# A minibinder at the helix and strand of an NTF2 family protein

The target is a nuclear transport factor 2 (NTF2) family protein from Verrucomicrobiales.

Target sequence: MALHCPDSLSSIAVFFSEISSPKLDVLGDVYSPSIKFRDPINEASGLSQLREVYARLLEQLQDVKIVVEDAQGDETSGFLLWRMTYTFREALHEIRGTSHLKFAADGRVSRQNDYWDASWPVYGRVPLLGWVMRKVEGLIKVKHS

Starting minibinder, the first template: MTIKELALNYLERQLRRAAEEGEDREFELTFYDEDGKELSFDFSYSSDDPDNAERILERFREFLEEN

Folding the sequences together gives this model.
Amino acid sequence: MALHCPDSLSSIAVFFSEISSPKLDVLGDVYSPSIKFRDPINEASGLSQLREVYARLLEQLQDVKIVVEDAQGDETSGFLLWRMTYTFREALHEIRGTSHLKFAADGRVSRQNDYWDASWPVYGRVPLLGWVMRKVEGLIKVKHS
Amino acid sequence: MTIKELALNYLERQLRRAAEEGEDREFELTFYDEDGKELSFDFSYSSDDPDNAERILERFREFLEEN
């Protein structure tokens, strides 16, 4: 038996890899008009709202690149493991995440749930919380020799 | 599944669609390997040449083997 790469998973993985402002004009090639999107800080329904989520990301962050590290799925659902690098306030950052995807019958993404560490955006909005959380991490983090 | 496997599948699908629709198309694929190295592959598809899609796929397979 040969393993088969699902067409829908291939399309969204390539879209992630090529994420850019011009690609936002063709979201309907990859996403269903009925798309339901969620990540740690956003929800969006439909192509117009999803476009706003991606446009805000690309407006606020410089040099966004998504490296797709692994993928698994079939014609109805899939997962992507990725890391994203970007520049914000002249500093380079990296976050790691996963996307859980559902595909409509026509192969376009109908649901996307993104999971990644929101600690920087959340902690940065609440004075001193980021500092406090890093102190807590120091108490419970496992040191490896 | 690796991004290289997914990109190959994506290209094959895009070429099949272009052939079925009888459209000339230019494609640029950009993705990243595990180390974050940018991989970019450009090609032009012409519907007037029925073997064009197969040649593009062979060149892409060679590109993936070299990178």

All structures and binding changes here come from computation, not laboratory measurement.

## The binder's first strand

In our computational screen, I3L+Y32I is predicted to weaken binding greatly. In the template, I3 on the binder's first helix rests against target A13 and V68, while Y32 on its first strand lies against target K65 and V67. The variant has no reliable placement on the target. Both new side chains are hydrophobic, so altered shape or the missing aromatic ring may be responsible. The template stays as it is unless a design improves on it.

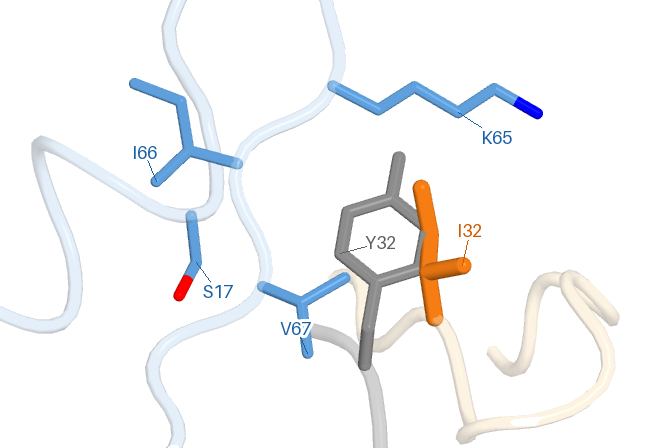
Y32I overlaid on the template's pose near target S17, K65, I66 and V67, with the old side chain gray, the new one orange and target residues blue. In every panel, a dashed line is a polar contact in that particular model; only those that persist from model to model count as bonds in the text.

T30K+F31H is predicted to strongly disfavor complex formation. Binder T30 makes a backbone hydrogen bond with target E18, and its neighbor F31 grazes target S17. With lysine and histidine there, the bound arrangement becomes uncertain. Added charge and polarity may unsettle the strand, though the two effects cannot be separated.

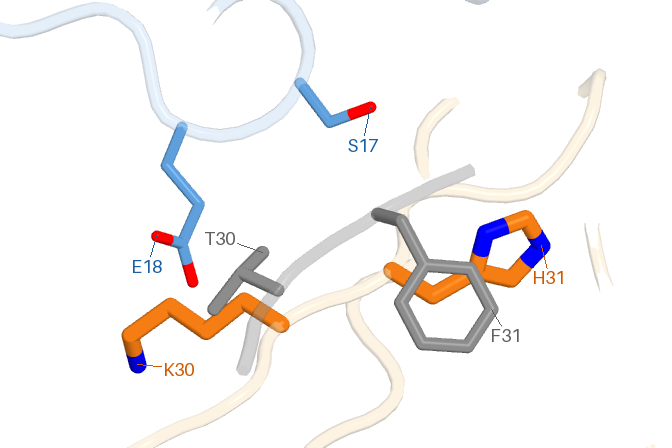
T30K+F31H overlaid on the template's pose, beside target S17 and E18.

With E28S+N52D, the binder is predicted to hold the target more firmly. Position 28 on the first strand only brushes target E18, whether as glutamate or serine, and position 52 on the second helix has no lasting target contact in either form. Removing a negative charge near target E18 may ease repulsion, but the contacts do not establish a cause. This design becomes the template.

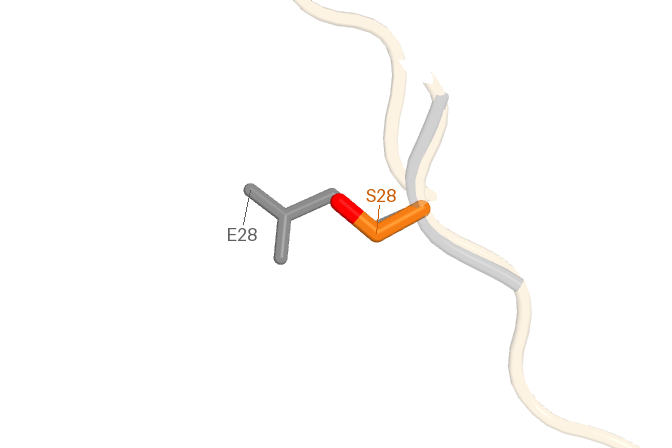
E28S, with no target residue near enough to be drawn.

The T30N+Y32P variant's modelled binding falls far below the template's. Binder N30 keeps the backbone hydrogen bond with target E18, and binder P32 touches target S17, K65 and V67. The binder even gains a backbone hydrogen bond from D35 to target R83 and a salt bridge from E38 to target K65, so lost contacts do not explain the result. Proline lacks both tyrosine's broad ring and a backbone NH, and may suit this strand poorly.

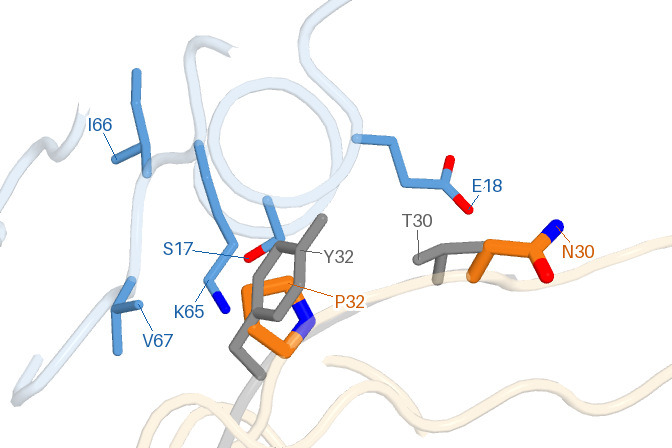
T30N+Y32P beside target S17, E18, K65, I66 and V67.

The binder with T30N+D51G is a weaker predicted hit than the template. The backbone bond from position 30 to target E18 again survives, and binder Y32 adds one to target S17. Position 51, on the second helix, has no steady partner on the target before or after. The cost may be internal, since threonine generally suits strands better than asparagine, and glycine can loosen helices. The milder decline suggests that Y32P contributes to the previous design's loss.

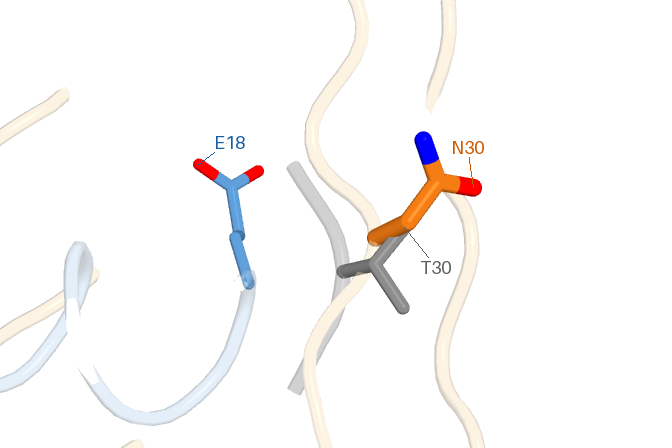
T30N beside target E18.

E23V+F31V is expected to make little difference to binding. Binder loop position 23 remains out of steady contact, while V31 settles against target S17, which phenylalanine only skims. Binder L29 now packs against target V14, and binder G36 forms a backbone hydrogen bond with target K65. The strand seems to tolerate valine, but the added contacts bring no clear advantage, and neither substitution is kept.

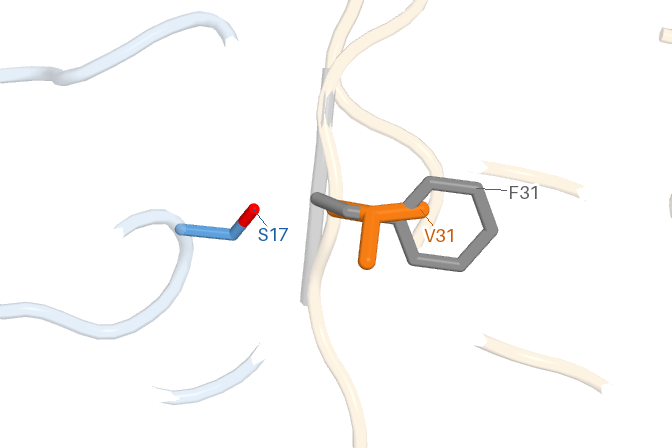
F31V beside target S17.

In the computational screen, E5P+F31H is predicted to weaken binding sharply. Binder E5 and F31 make only glancing contact with target C5 and S17, respectively, yet the variant has no dependable bound structure. Proline may distort the first helix. This is also the second such result with F31H, hinting that position 31 needs to stay hydrophobic.

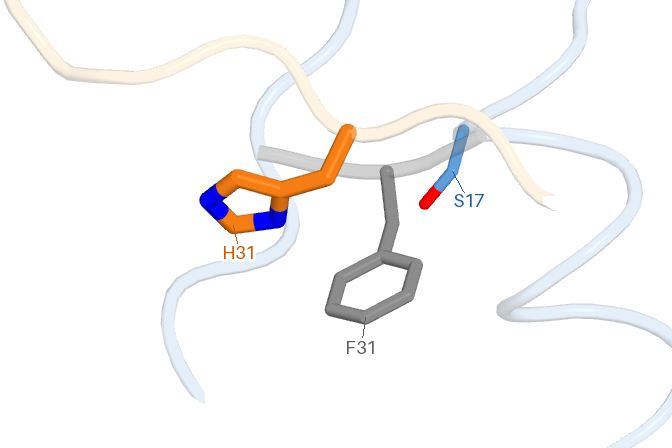
F31H overlaid on the template's pose, beside target S17.

## The binder's N-terminus and first helix

M1A+L29S likely disfavors complex formation, and the predicted loss is large. Binder M1 reaches among target C5, P6, L9, A71 and Q72, with backbone hydrogen bonds to target D70 and A71. Binder L29 lightly touches target V14 and E18. The variant cannot be placed with confidence. Alanine may leave methionine's space unfilled, while serine may deprive the strand of hydrophobic support.

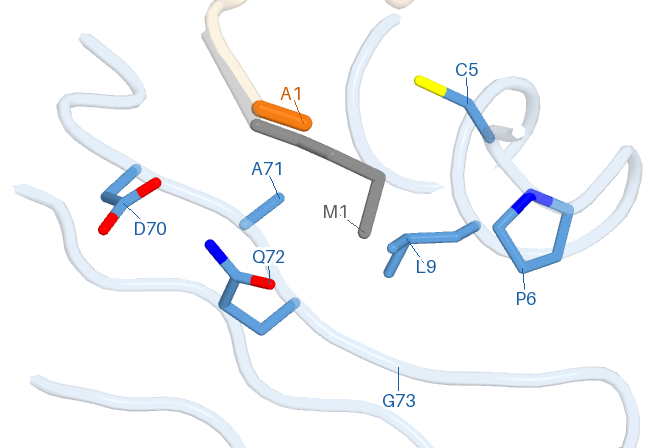
M1A among target C5, P6, L9, D70, A71, Q72 and G73.

With R13M+L29I+Y32P, the modelled binder holds the target much less firmly. On the first helix, M13 keeps arginine's packing against target D7 but loses its hydrogen bonds to the target's D7 backbone and S11. Binder I29 meets target V14, and binder P32 again meets target S17, K65 and V67. Elsewhere in the binder, E5 gains contact with target L3 and G36 a backbone bond to target K65, while L6 loses its backbone bond to target S10. The recurring proline is a plausible cause, but is not isolated here.

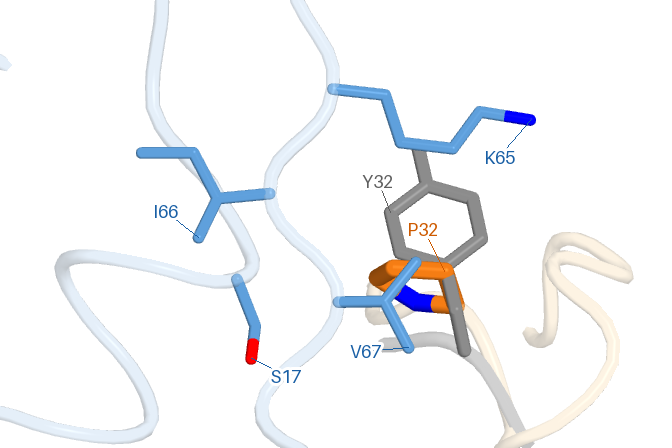
Y32P beside target S17, K65, I66 and V67.

The L6H+E34N+G36M variant's predicted binding underperforms the template's by a wide margin. Binder L6 nestles among target C5, L9, S10 and A13. Binder E34, in a loop, makes a backbone hydrogen bond with target R83, and G36 on the binder's second strand skims target K65, V67 and R83. No convincing complex emerges after substitution. Polar histidine seems a poor match for leucine's largely nonpolar site, although replacing the flexible glycine could also strain the backbone.

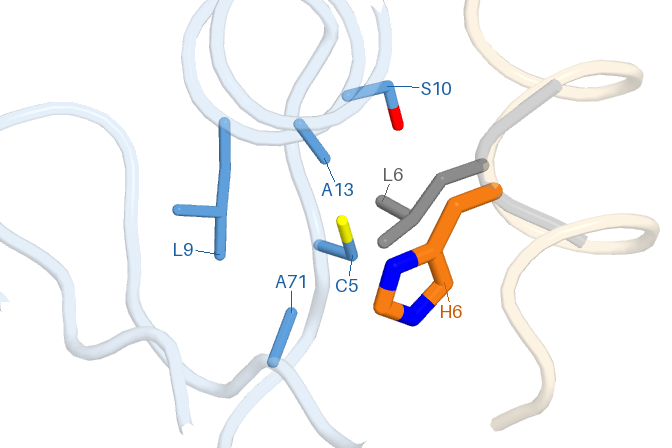
L6H among target C5, L9, S10, A13 and A71.

The binder with L6M+Y32G is computed to be a far weaker hit than the template. Two packing sites change together, L6 against the target helix and Y32 against target K65 and V67, and the binder's position becomes uncertain. Methionine stays hydrophobic but is more flexible than leucine, whereas glycine removes the side chain entirely. The loss at position 32 might suffice, so tolerance for M6 remains unknown.

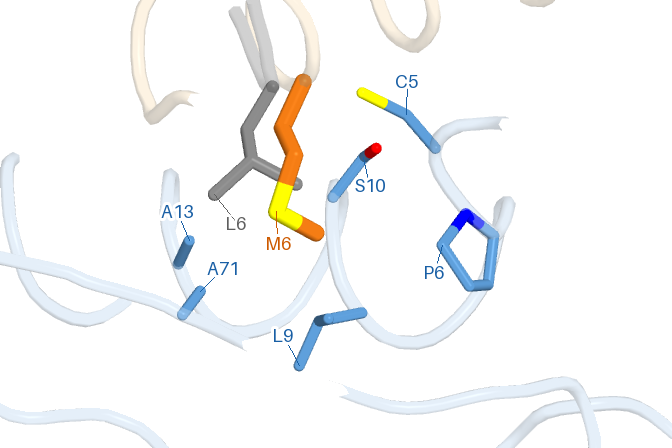
L6M overlaid on the template's pose, among target C5, P6, L9, S10, A13 and A71.

I3K+N9H+D33M is expected to impair binding severely. N9, on the binder's first helix, hydrogen bonds to target D7, S10 and the backbone of C5, while binder D33 only grazes target V67. The variant yields no trustworthy pose. Histidine may fail to reproduce the compact amide's bonding geometry, and lysine at position 3 would bring a charge to the nonpolar patch of target A13 and V68.

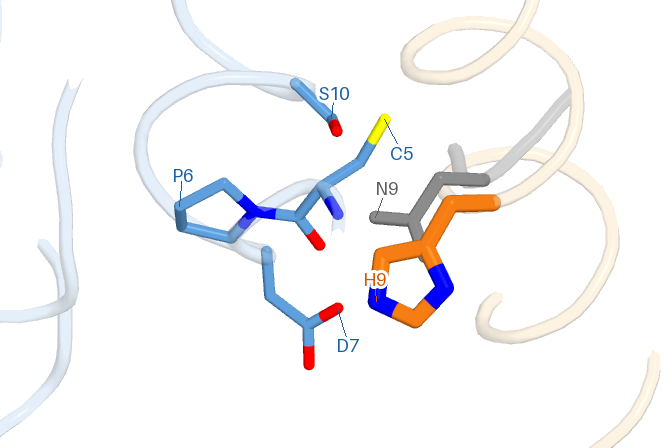
N9H overlaid on the template's pose, near target C5, P6, D7 and S10.

Our screen predicts that I3L+D33E weakens binding greatly. Both substitutions are conservative, yet the binder again lacks a reliable placement. Binder I3 packs against target A13 and V68, whereas D33 hardly reaches target V67. Since both designs containing I3L fare poorly, the patch may prefer isoleucine's branching close to the backbone, though D33E could contribute.

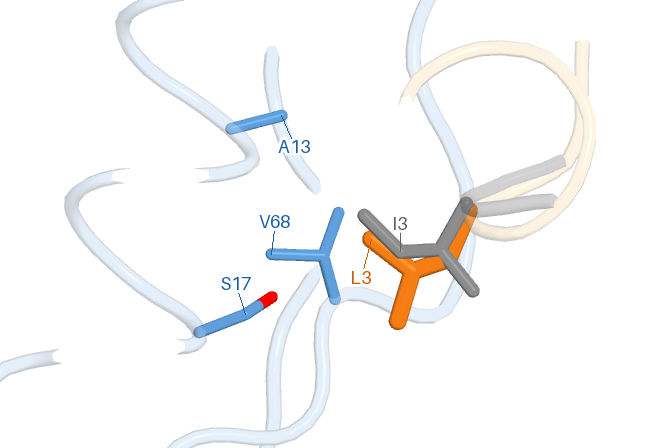
I3L near target A13, S17 and V68.

## Along the target's helix and neighboring strand

T30N+Y32V is predicted to disfavor complex formation heavily. Binder N30 retains its backbone bond with target E18, but V32 trades tyrosine's packing against target K65 and V67 for a backbone bond to target S17. Binder I3 and F31 gain packing against target S17, and binder E38 against target K65, while binder L6 loses its backbone bond to target S10. Valine suits strands, so strand preference alone seems insufficient at position 32. The ring's reach may matter, although T30N may share the blame.

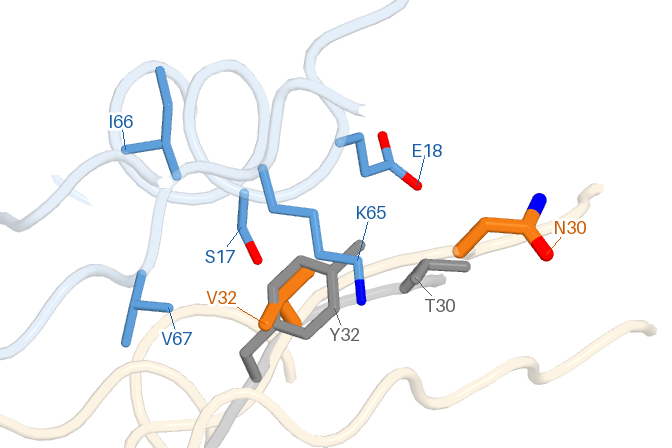
T30N+Y32V beside target S17, E18, K65, I66 and V67.

With E12H+R13M+F31V, the binder is predicted to grip the target more firmly. Position 12 on the first helix has no stable target contact before or after. Binder M13 still lies against target D7, without arginine's hydrogen bonds to target D7 and S11. Binder V31 packs against target S17, and binder G36 gains a backbone bond to target K65. Those two gains also appear in the neutral E23V+F31V design, so the contacts do not fully explain the improvement, though arginine's bonds appear dispensable here. All three substitutions pass into the template.

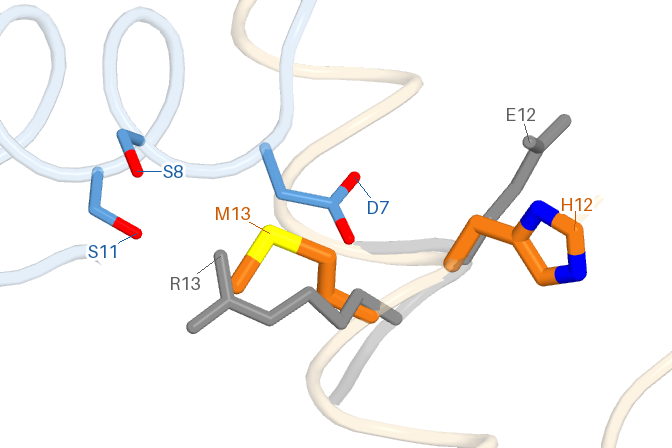
E12H+R13M near target D7, S8 and S11.

The T30N+Y32P+D49E variant's computed binding falls far short of the new template's. Binder N30 preserves the backbone bond with target E18, and binder P32 adds target S17 to tyrosine's partners, K65 and V67. Binder loop position 49 makes no steady contact with either side chain. As before, touching the same target residues does not appear to replace what threonine and tyrosine provide.

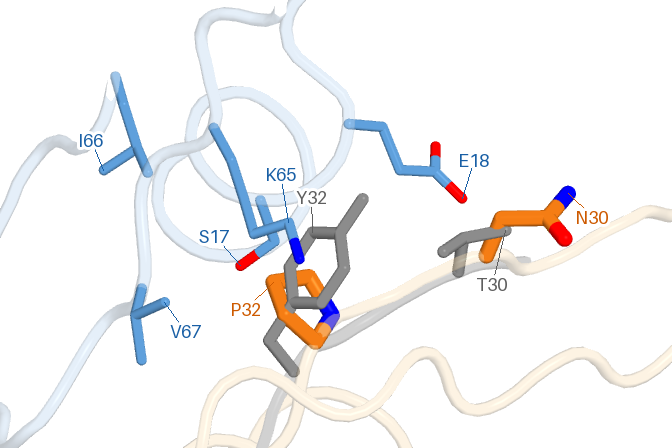
T30N+Y32P near target S17, E18, K65, I66 and V67.

The binder with Y32P+R61A is a much weaker predicted hit than the template. Binder P32 touches target S17 and V67 but loses tyrosine's contact with target K65. Position 61 on the second helix has no persistent target contact as arginine or alanine. An effect on the binder's fold remains possible, but Y32P is the likelier cause, since every design carrying it suffers a large loss.

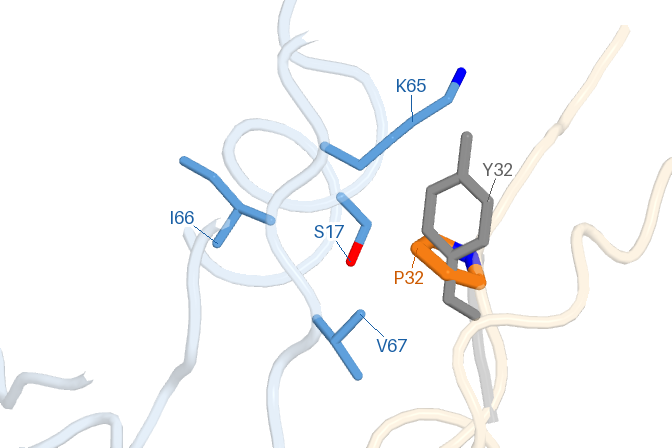
Y32P near target S17, K65, I66 and V67.

## The edges of the interface

M1R+S28V+D35W probably impairs binding, with a large predicted loss. Binder M1 packs among target C5, P6, L9, A71 and Q72, while binder S28 and D35 only brush target E18 and R83, respectively. The variant has no well-defined position on the target. Arginine's charge may be unwelcome in methionine's mostly nonpolar site, though valine in the strand or bulky tryptophan in the loop could also interfere.

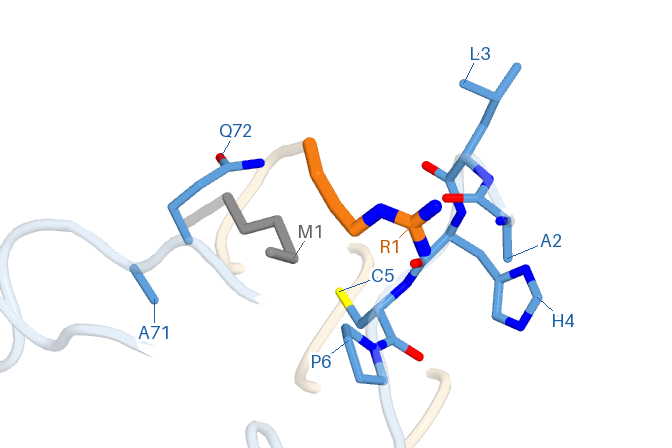
M1R overlaid on the template's pose, near target A2, L3, H4, C5, P6, A71 and Q72.

## The whole interface

The best design carries E12H+R13M+E28S+F31V+N52D. Its predicted binding is far better than that of the starting design, and its interface is modelled with confidence.

Final sequence: MTIKELALNYLHMQLRRAAEEGEDREFSLTVYDEDGKELSFDFSYSSDDPDDAERILERFREFLEEN

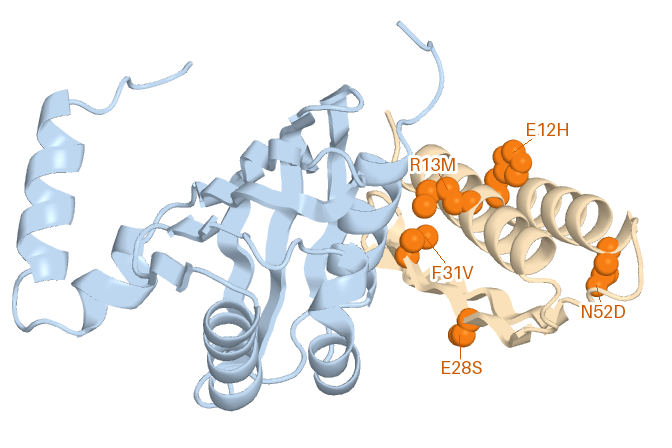
The final complex, with the target pale blue, the binder pale orange and the side chains that differ from the start as orange spheres.

The predictions favor closely fitted hydrophobic side chains at the start of the binder: M1 between the target's C5–L9 stretch and A71, I3 against target A13 and V68, and L6 against target C5, L9, S10 and A13. Beside them, the small amide of binder N9 bonds to target C5, D7 and S10. Binder Y10 covers target S10, S11 and V14, and binder R16 forms a salt bridge with target D7, although neither position is tested by substitution. Methionine is accepted at position 13, also against target D7.

On the binder's first strand, the predictions favor hydrophobic L29 against target V14, threonine at 30 with its backbone bond to target E18, valine or phenylalanine at 31 near target S17, and especially the aromatic Y32 across target K65 and V67. Backbone bonds from binder E34 and G36 to target R83 and K65 complete the interface.

Because the substitutions always come in groups, the cautions are inferences. The predictions argue against shortening or charging binder M1, reshaping or charging I3, placing histidine at 6, 9 or 31, replacing T30 with asparagine or lysine, and putting proline in the first helix. Most consistently, they favor keeping the ring of Y32 over isoleucine, valine, glycine or proline, even when the replacement brings new contacts.